Scientist: The target is the NADPH-dependent 7-cyano-7-deazaguanine reductase of Acidithiobacillus ferrooxidans: MPSQPSRELERFSNPHPERDYVVHMDLPEFTCLCPLTGQPDFAHFMLDFIPDQHNVELKSLKLYLWSFRDEGAFHEAMTNRIADDLIGLINPRYLRLLGRWYVRGGITTDVLIEHRQPGWQNPDILGQLPTVRWAQHQPGH

The starting design is an 84-residue minibinder: QIEDIEALLALAKELKRRGVNSINDLMDEIVELFMKVDWKNNPILVHIVNRQLEPMQDGEISPAETIERIEEKSEEALEELRAQ

Predicted starting complex, target first:
């Protein structure tokens, strides 16, 4: 039987908690519903985090994201919810979630969320994160 | 699953024939297709569409080129599915 969507995120122990390292995940297949019209909304999420004690388990993350395909939500609300769920699950030293929502009515929406554990600093590794790429649609419109 | 991807391929071919090169027109057609097919249970369909929309939104490819890529990826997916 094929896997089913689930809201249950899973975690596993960080194998190397003694150092900061970045996990970058490209999550291009997100779809949910517009809360006002019921039409599909499409998004590409880019996730960067530096684990503390735990990492997020990849299959559970894929099924978790797929579980929203029936949910109506504003772009800002959905992006923040995903970020909050990940932060609550793994309490990372650093997390950045970019939600790039595809054009609707001539407008694109990008939502960027950043979280740091209090007192954690590592400016050298933060300088190595991928550059945030905002969506670019027609100039001057 | 195969029939929904065939519908996407047919849409891409029709849009290419019509010379569609407007972001808004392409998005309207994609949304209309999704309202007709069981996209919620077809991750291959969703994958094909989403992977082509990002570079268009970034200005890296035109809507016409996006249509061509959707056609190509739909053909590839159908070939793989039919070989199983």
């Amino acid at each position: 039987m094929p896997s089913q969507p689930s809201r249950e995120l899973e975690r596993f122990s960080n194998p190397h908690p003694e150092r900061d390292y970045v996990v970058h995940m490209d999550l291009p297949e997100f779809t949910c519903l517009c809360p006002l019209t019921g039409q599909p909304d499409f998004a590409h999420f880019m996730l960067d985090f530096i684990p503390d004690q735990h990492n997020v388990e990849l299959k559970s993350l894929k099924l978790y994201l797929w579980s929203f395909r029936d949910e109506g939500a504003f772009h800002e609300a959905m992006t923040n919810r995903i970020a909050d769920d990940l932060i609550g699950l793994i309490n990372p030293r650093y997390l950045r979630l970019l939600g790039r929502w595809y054009v609707r009515g001539g407008i694109t929406t990008d939502v960027l969320i950043e979280h740091r554990q209090p007192g954690w600093q590592n400016p050298d590794i933060l300088g190595q994160l991928p550059t945030v790429r905002w969506a670019q649609h027609q100039p001057g419109h | 699953q195969i029939e929904d991807i065939e519908a996407l391929l047919a849409l891409a071919k029709e849009l290419k024939r019509r010379g569609v090169n407007s972001i808004n027109d392409l998005m309207d057609e994609i949304v209309e297709l999704f309202m007709k097919v069981d996209w919620k249970n077809n991750p291959i369909l969703v994958h094909i569409v989403n992977r082509q929309l990002e570079p268009m939104q970034d200005g890296e490819i035109s809507p016409a080129e996006t249509i061509e890529r959707i056609e190509e990826k739909s053909e590839e997916a159908l070939e793989e599915l039919r070989a199983q």

Where does it sit?

Colleague: Its helix 2 lies against target Q39, P40, F42 and V103, and the following loop reaches target R69 and D70. Helix 3 crosses target F42 and Y102, flanked by the more polar E29, H44 and R100. All structures and binding effects here are computed, not measured. This design is our first reference.

Scientist: Does the binder gain or lose affinity with H47R and D58E?

Colleague: Neither; predicted affinity is conserved, so the reference stays. On helix 3, residue 47 trades a hydrogen bond to target E29 for a salt bridge, but approaches the like charge of target K62. Binder E58 keeps the salt bridge to target R100 and adds R133, while binder E54 loses its bonds to target H44 and R100. These changes may cancel.

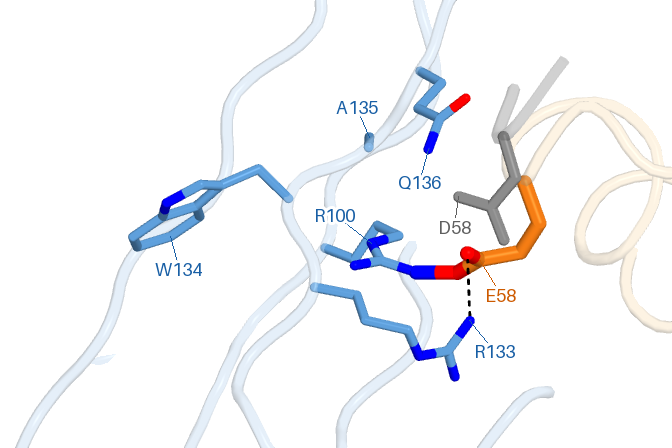
D58E, with the old side chain gray, the new one orange, and target residues including R100 and R133 blue. These views use one predicted model apiece and draw its polar contacts as dashes; the text counts only contacts that most of the models share.

Scientist: Is it true that M27V leaves binding unaffected?

Colleague: Yes, essentially, in the prediction. This helix 2 methionine rests on target F42 and V103. The valine's placement is uncertain, so contacts can't explain the tolerance.

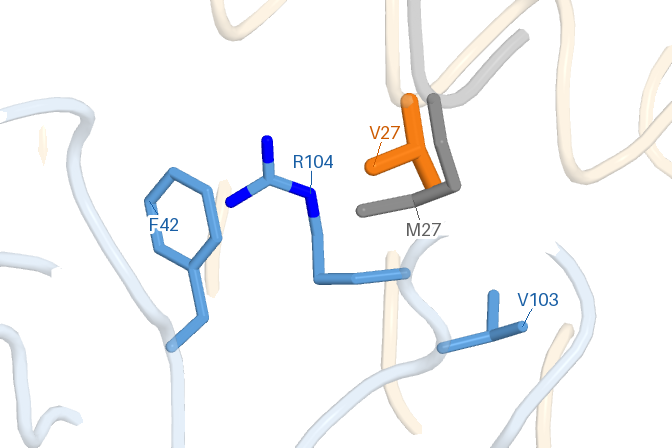
M27V beside target F42, V103 and R104.

Scientist: Does binding survive K40N intact?

Colleague: Yes, it is predicted to. The binder's loop lysine touches target R69 and forms a salt bridge with D70. The asparagine isn't modelled reliably enough to say what replaces that.

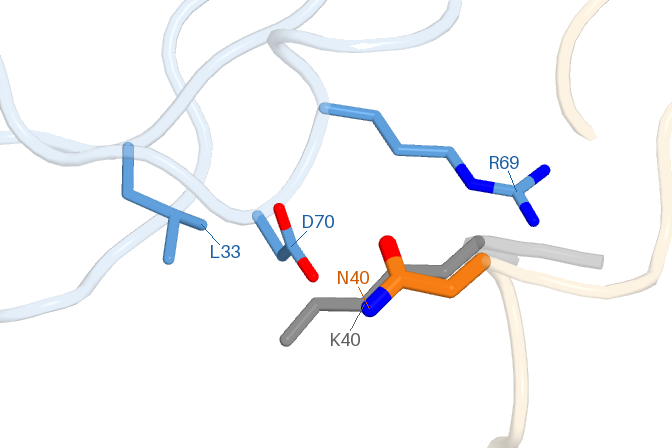
K40N near target L33, R69 and D70.

Scientist: Would you call P43K a stronger or weaker binder?

Colleague: Neither; computed binding is comparable. The helix 3 proline only grazes target E29, whereas lysine lies against target W66. Losses elsewhere, including binder K40's salt bridge to target D70, may offset that.

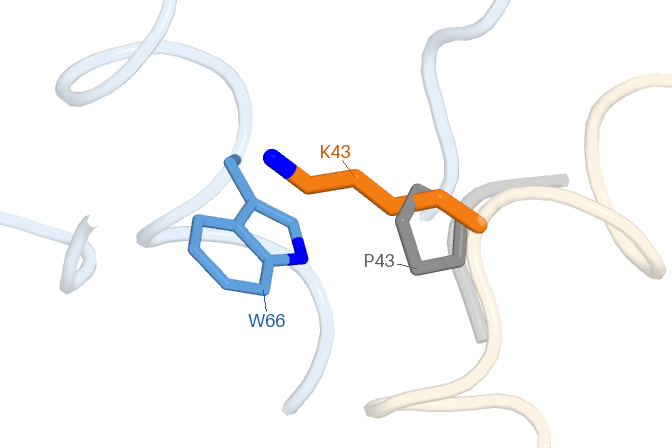
P43K beside target W66.

Scientist: Does V31R make a better binder?

Colleague: No, it is predicted to be no different. The helix 2 valine contacts target Q39 and P40, and where the arginine settles is unclear. The starting design remains the reference.

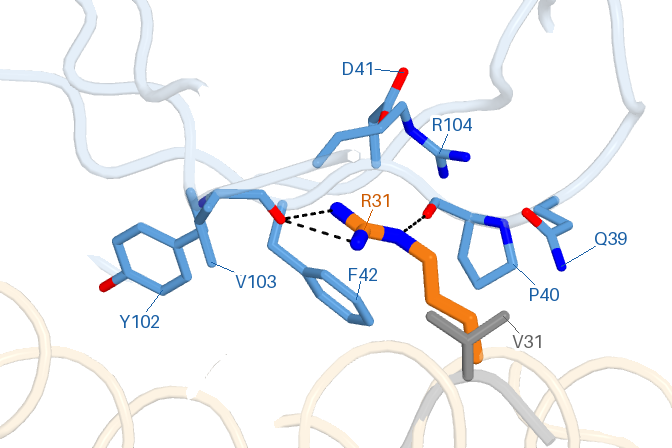
V31R with target Q39, P40, F42 and R104.

Scientist: Is affinity gained or lost with W39Y and N50L?

Colleague: It is gained, by a large predicted margin, and this variant becomes the reference. The binder's loop tryptophan touches target T31, L33, P40 and R69; tyrosine keeps only P40. On helix 3, leucine gives up the asparagine's hydrogen bonds to the backbone of target P28 and F30, but still sits against E29, F42 and Y102. A nonpolar side chain plausibly suits those aromatic rings and avoids the cost of stripping water from an amide, though neither mutation is tested alone.

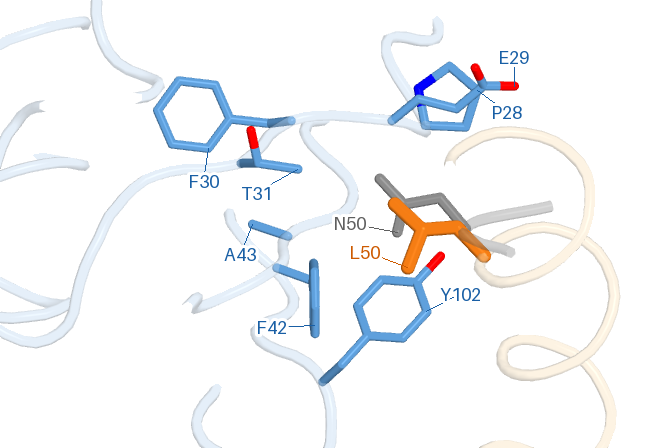
N50L among target P28, E29, F30, F42 and Y102.

Scientist: Would M35L leave binding unaffected?

Colleague: Yes, essentially, as modelled. The helix 2 methionine touches target Q39 and P40, and leucine retains P40, which may be enough. We keep methionine.

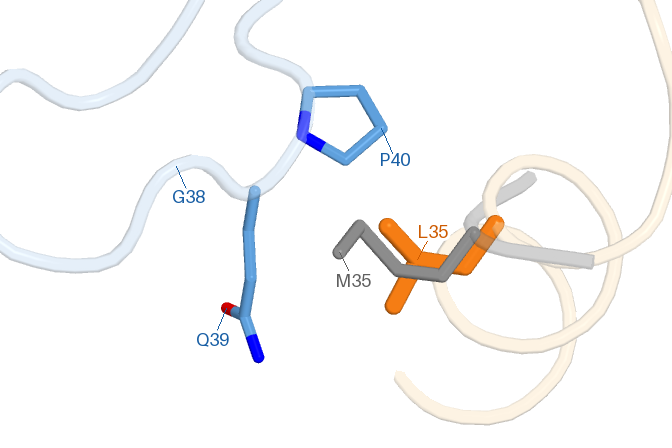
M35L near target G38, Q39 and P40.

Scientist: Does binding come through K40Q and R51Y intact?

Colleague: No, it is predicted to weaken, so neither is kept. Glutamine loses the salt bridge to target D70, though it hydrogen-bonds to the backbone of R69. On helix 3, tyrosine packs against target P28 and E29, which arginine only brushes. Removing two positive charges near acidic target residues may hurt, but K40N is tolerated in the starting design, so the lost bridge alone is a doubtful explanation.

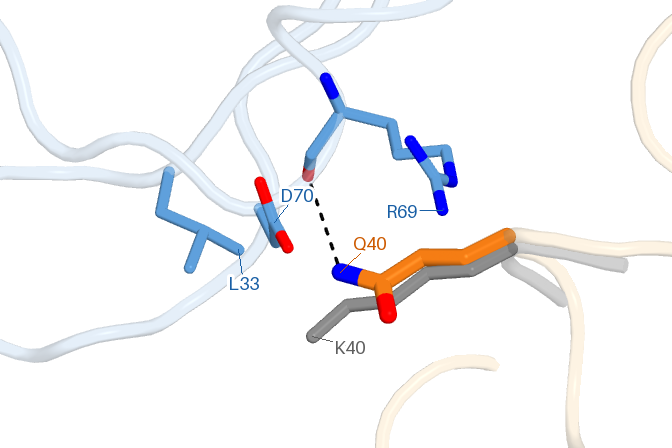
K40Q with target L33, R69 and D70.

Scientist: Is the D28Q variant stronger or weaker?

Colleague: Neither; predicted binding is comparable, and the reference stands. Neither side chain makes a lasting target contact from this helix 2 position.

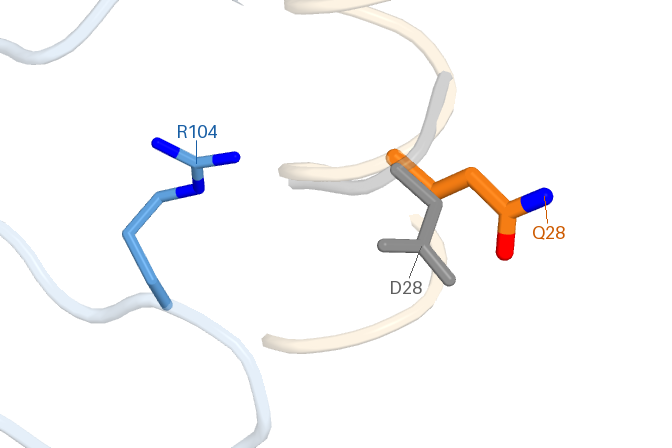
D28Q near target R104.

Scientist: Do N24D and E54S make it a better binder?

Colleague: Yes, they are predicted to, and both enter the reference. On helix 2, residue 24 hydrogen-bonds to the backbone of target G106 either way. On helix 3, serine gives up the glutamate's salt bridge to target R100, keeps a hydrogen bond to H44 and adds one to Y102. Binder I30 and V46 also gain contact with target F42 and W66, respectively. The helices may seat better, but I can't credit either mutation separately.

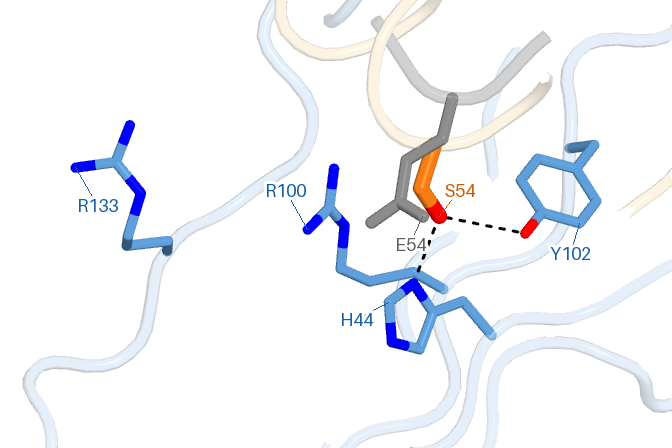
E54S among target H44, R100 and Y102.

Scientist: Does P43E gain or lose affinity?

Colleague: Neither; computed affinity is conserved, and proline stays. Glutamate reaches target W66, where proline has no stable contact, but binder K40 loses its bridge to target D70. Lysine behaves similarly here, suggesting that charge matters little.

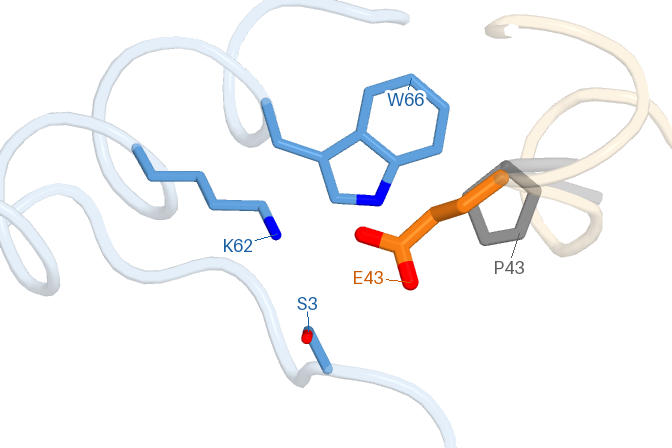
P43E near target K62 and W66.

Scientist: Is it true that R17K with D58Y leaves binding unchanged?

Colleague: Yes, essentially, by prediction, so neither is carried forward. Residue 17, on helix 1, doesn't engage the target either way. Tyrosine 58 replaces the salt bridge to target R100 with a hydrogen bond and lies against R100 and A135, perhaps an even trade.

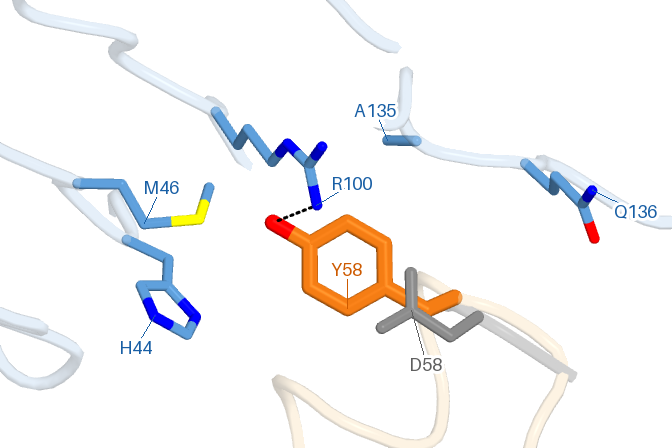
D58Y with target H44, R100 and A135.

Scientist: Does binding survive S54Y intact?

Colleague: Yes, predicted binding holds, and serine stays. Tyrosine still touches target H44 but loses the hydrogen bonds to H44 and Y102. So neither those bonds nor serine's small size seems essential.

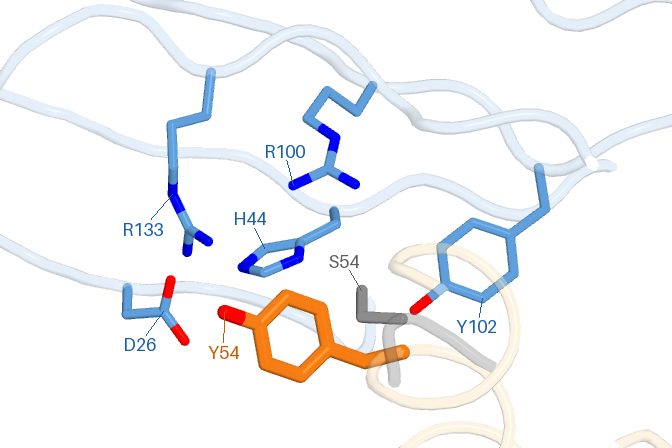
S54Y beside target H44, R100 and Y102.

Scientist: With L11F, would you call the binder stronger or weaker?

Colleague: Stronger, as predicted, and it becomes the reference. Neither residue at this helix 1 position has a steady target contact, so contacts don't explain it. Phenylalanine might improve the binder's own packing, but that is conjecture.

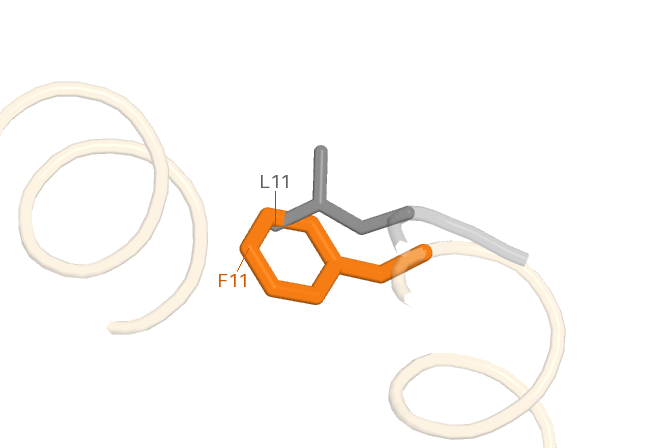
L11F, with no target residue close enough to draw.

Scientist: Do M35T and Y39S make a better binder?

Colleague: No, a worse one in the prediction, so both are dropped. Threonine keeps target P40 but loses Q39. The binder's tyrosine lightly brushes target T31, L33, P40, W66 and R69, and serine only R69. Binder V31 also loses target P40 and R104, and binder D28 loses a salt bridge that it makes to R104 in this reference. Two small polar residues may cover the patch poorly, though their effects can't be separated.

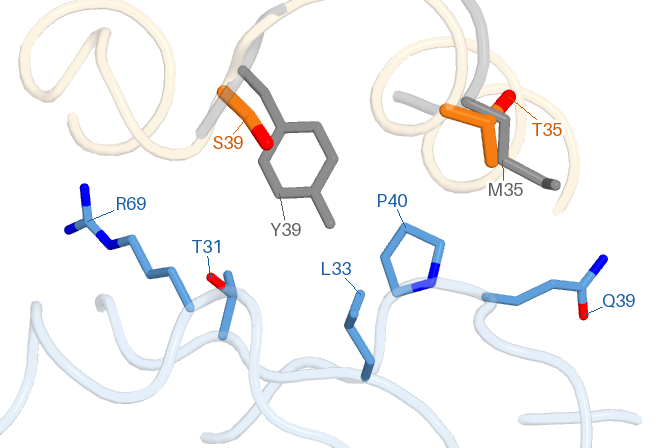
M35T and Y39S with target T31, L33, Q39, P40 and R69.

Scientist: Does H47R alone gain or lose affinity?

Colleague: It gains predicted affinity and is kept. The histidine's hydrogen bond to target E29 becomes a salt bridge, which apparently outweighs repulsion from target K62. The earlier pairing with D58E shows no gain, which could reflect either that partner or the different background.

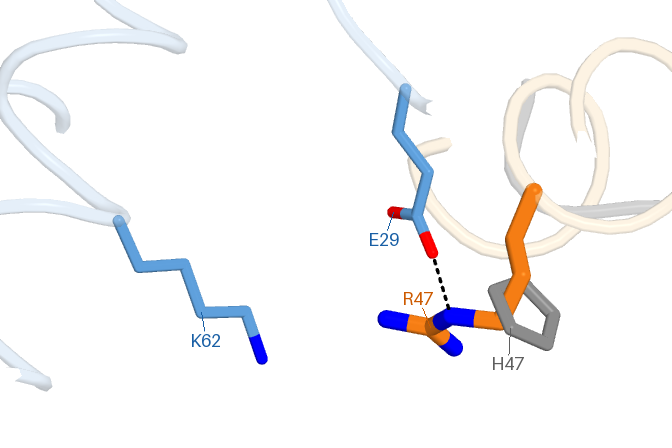
H47R near target E29 and K62.

Scientist: Which design is best overall?

Colleague: The one carrying L11F, N24D, W39Y, H47R, N50L and E54S, predicted to bind far better than the start, with a confidently modelled interface: QIEDIEALLAFAKELKRRGVNSIDDLMDEIVELFMKVDYKNNPILVRIVLRQLSPMQDGEISPAETIERIEEKSEEALEELRAQ

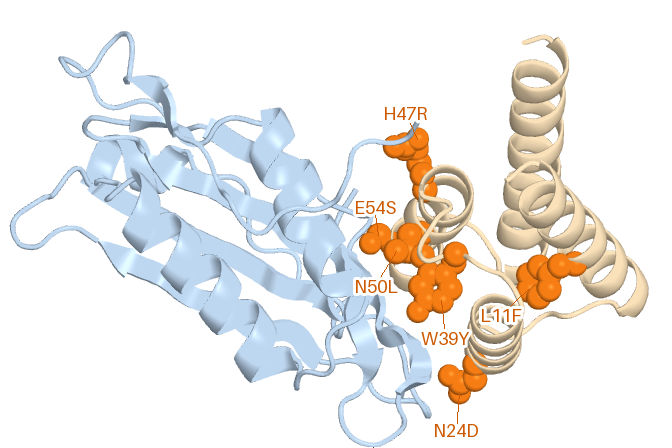
The final complex, with the target pale blue, the binder pale orange, and side chains that differ from the start as orange spheres.

Scientist: So what does this target want from a binder?

Colleague: The predictions favor a nonpolar center: binder M27, I30, V31, F34 and M35 over target Q39, P40 and F42, with binder L50 on target F42, L53 on Y102 and V46 on W66. Around it, they favor arginine at binder 47 facing target E29, which binder R51 also pairs with. Binder K40 and D58 form salt bridges to target D70 and R100, and binder S54 hydrogen-bonds to target H44 and Y102, though all three positions accept other side chains capable of hydrogen bonding.

They also favor phenylalanine at binder 11, away from the interface, and two pairs whose members aren't tested separately: Y39 with L50, and D24 with S54. They disfavor making binder 35 and 39 both small and polar, or replacing the positive charges at 40 and 51 together. An extra contact at the rim, such as from binder 43, doesn't by itself raise predicted affinity.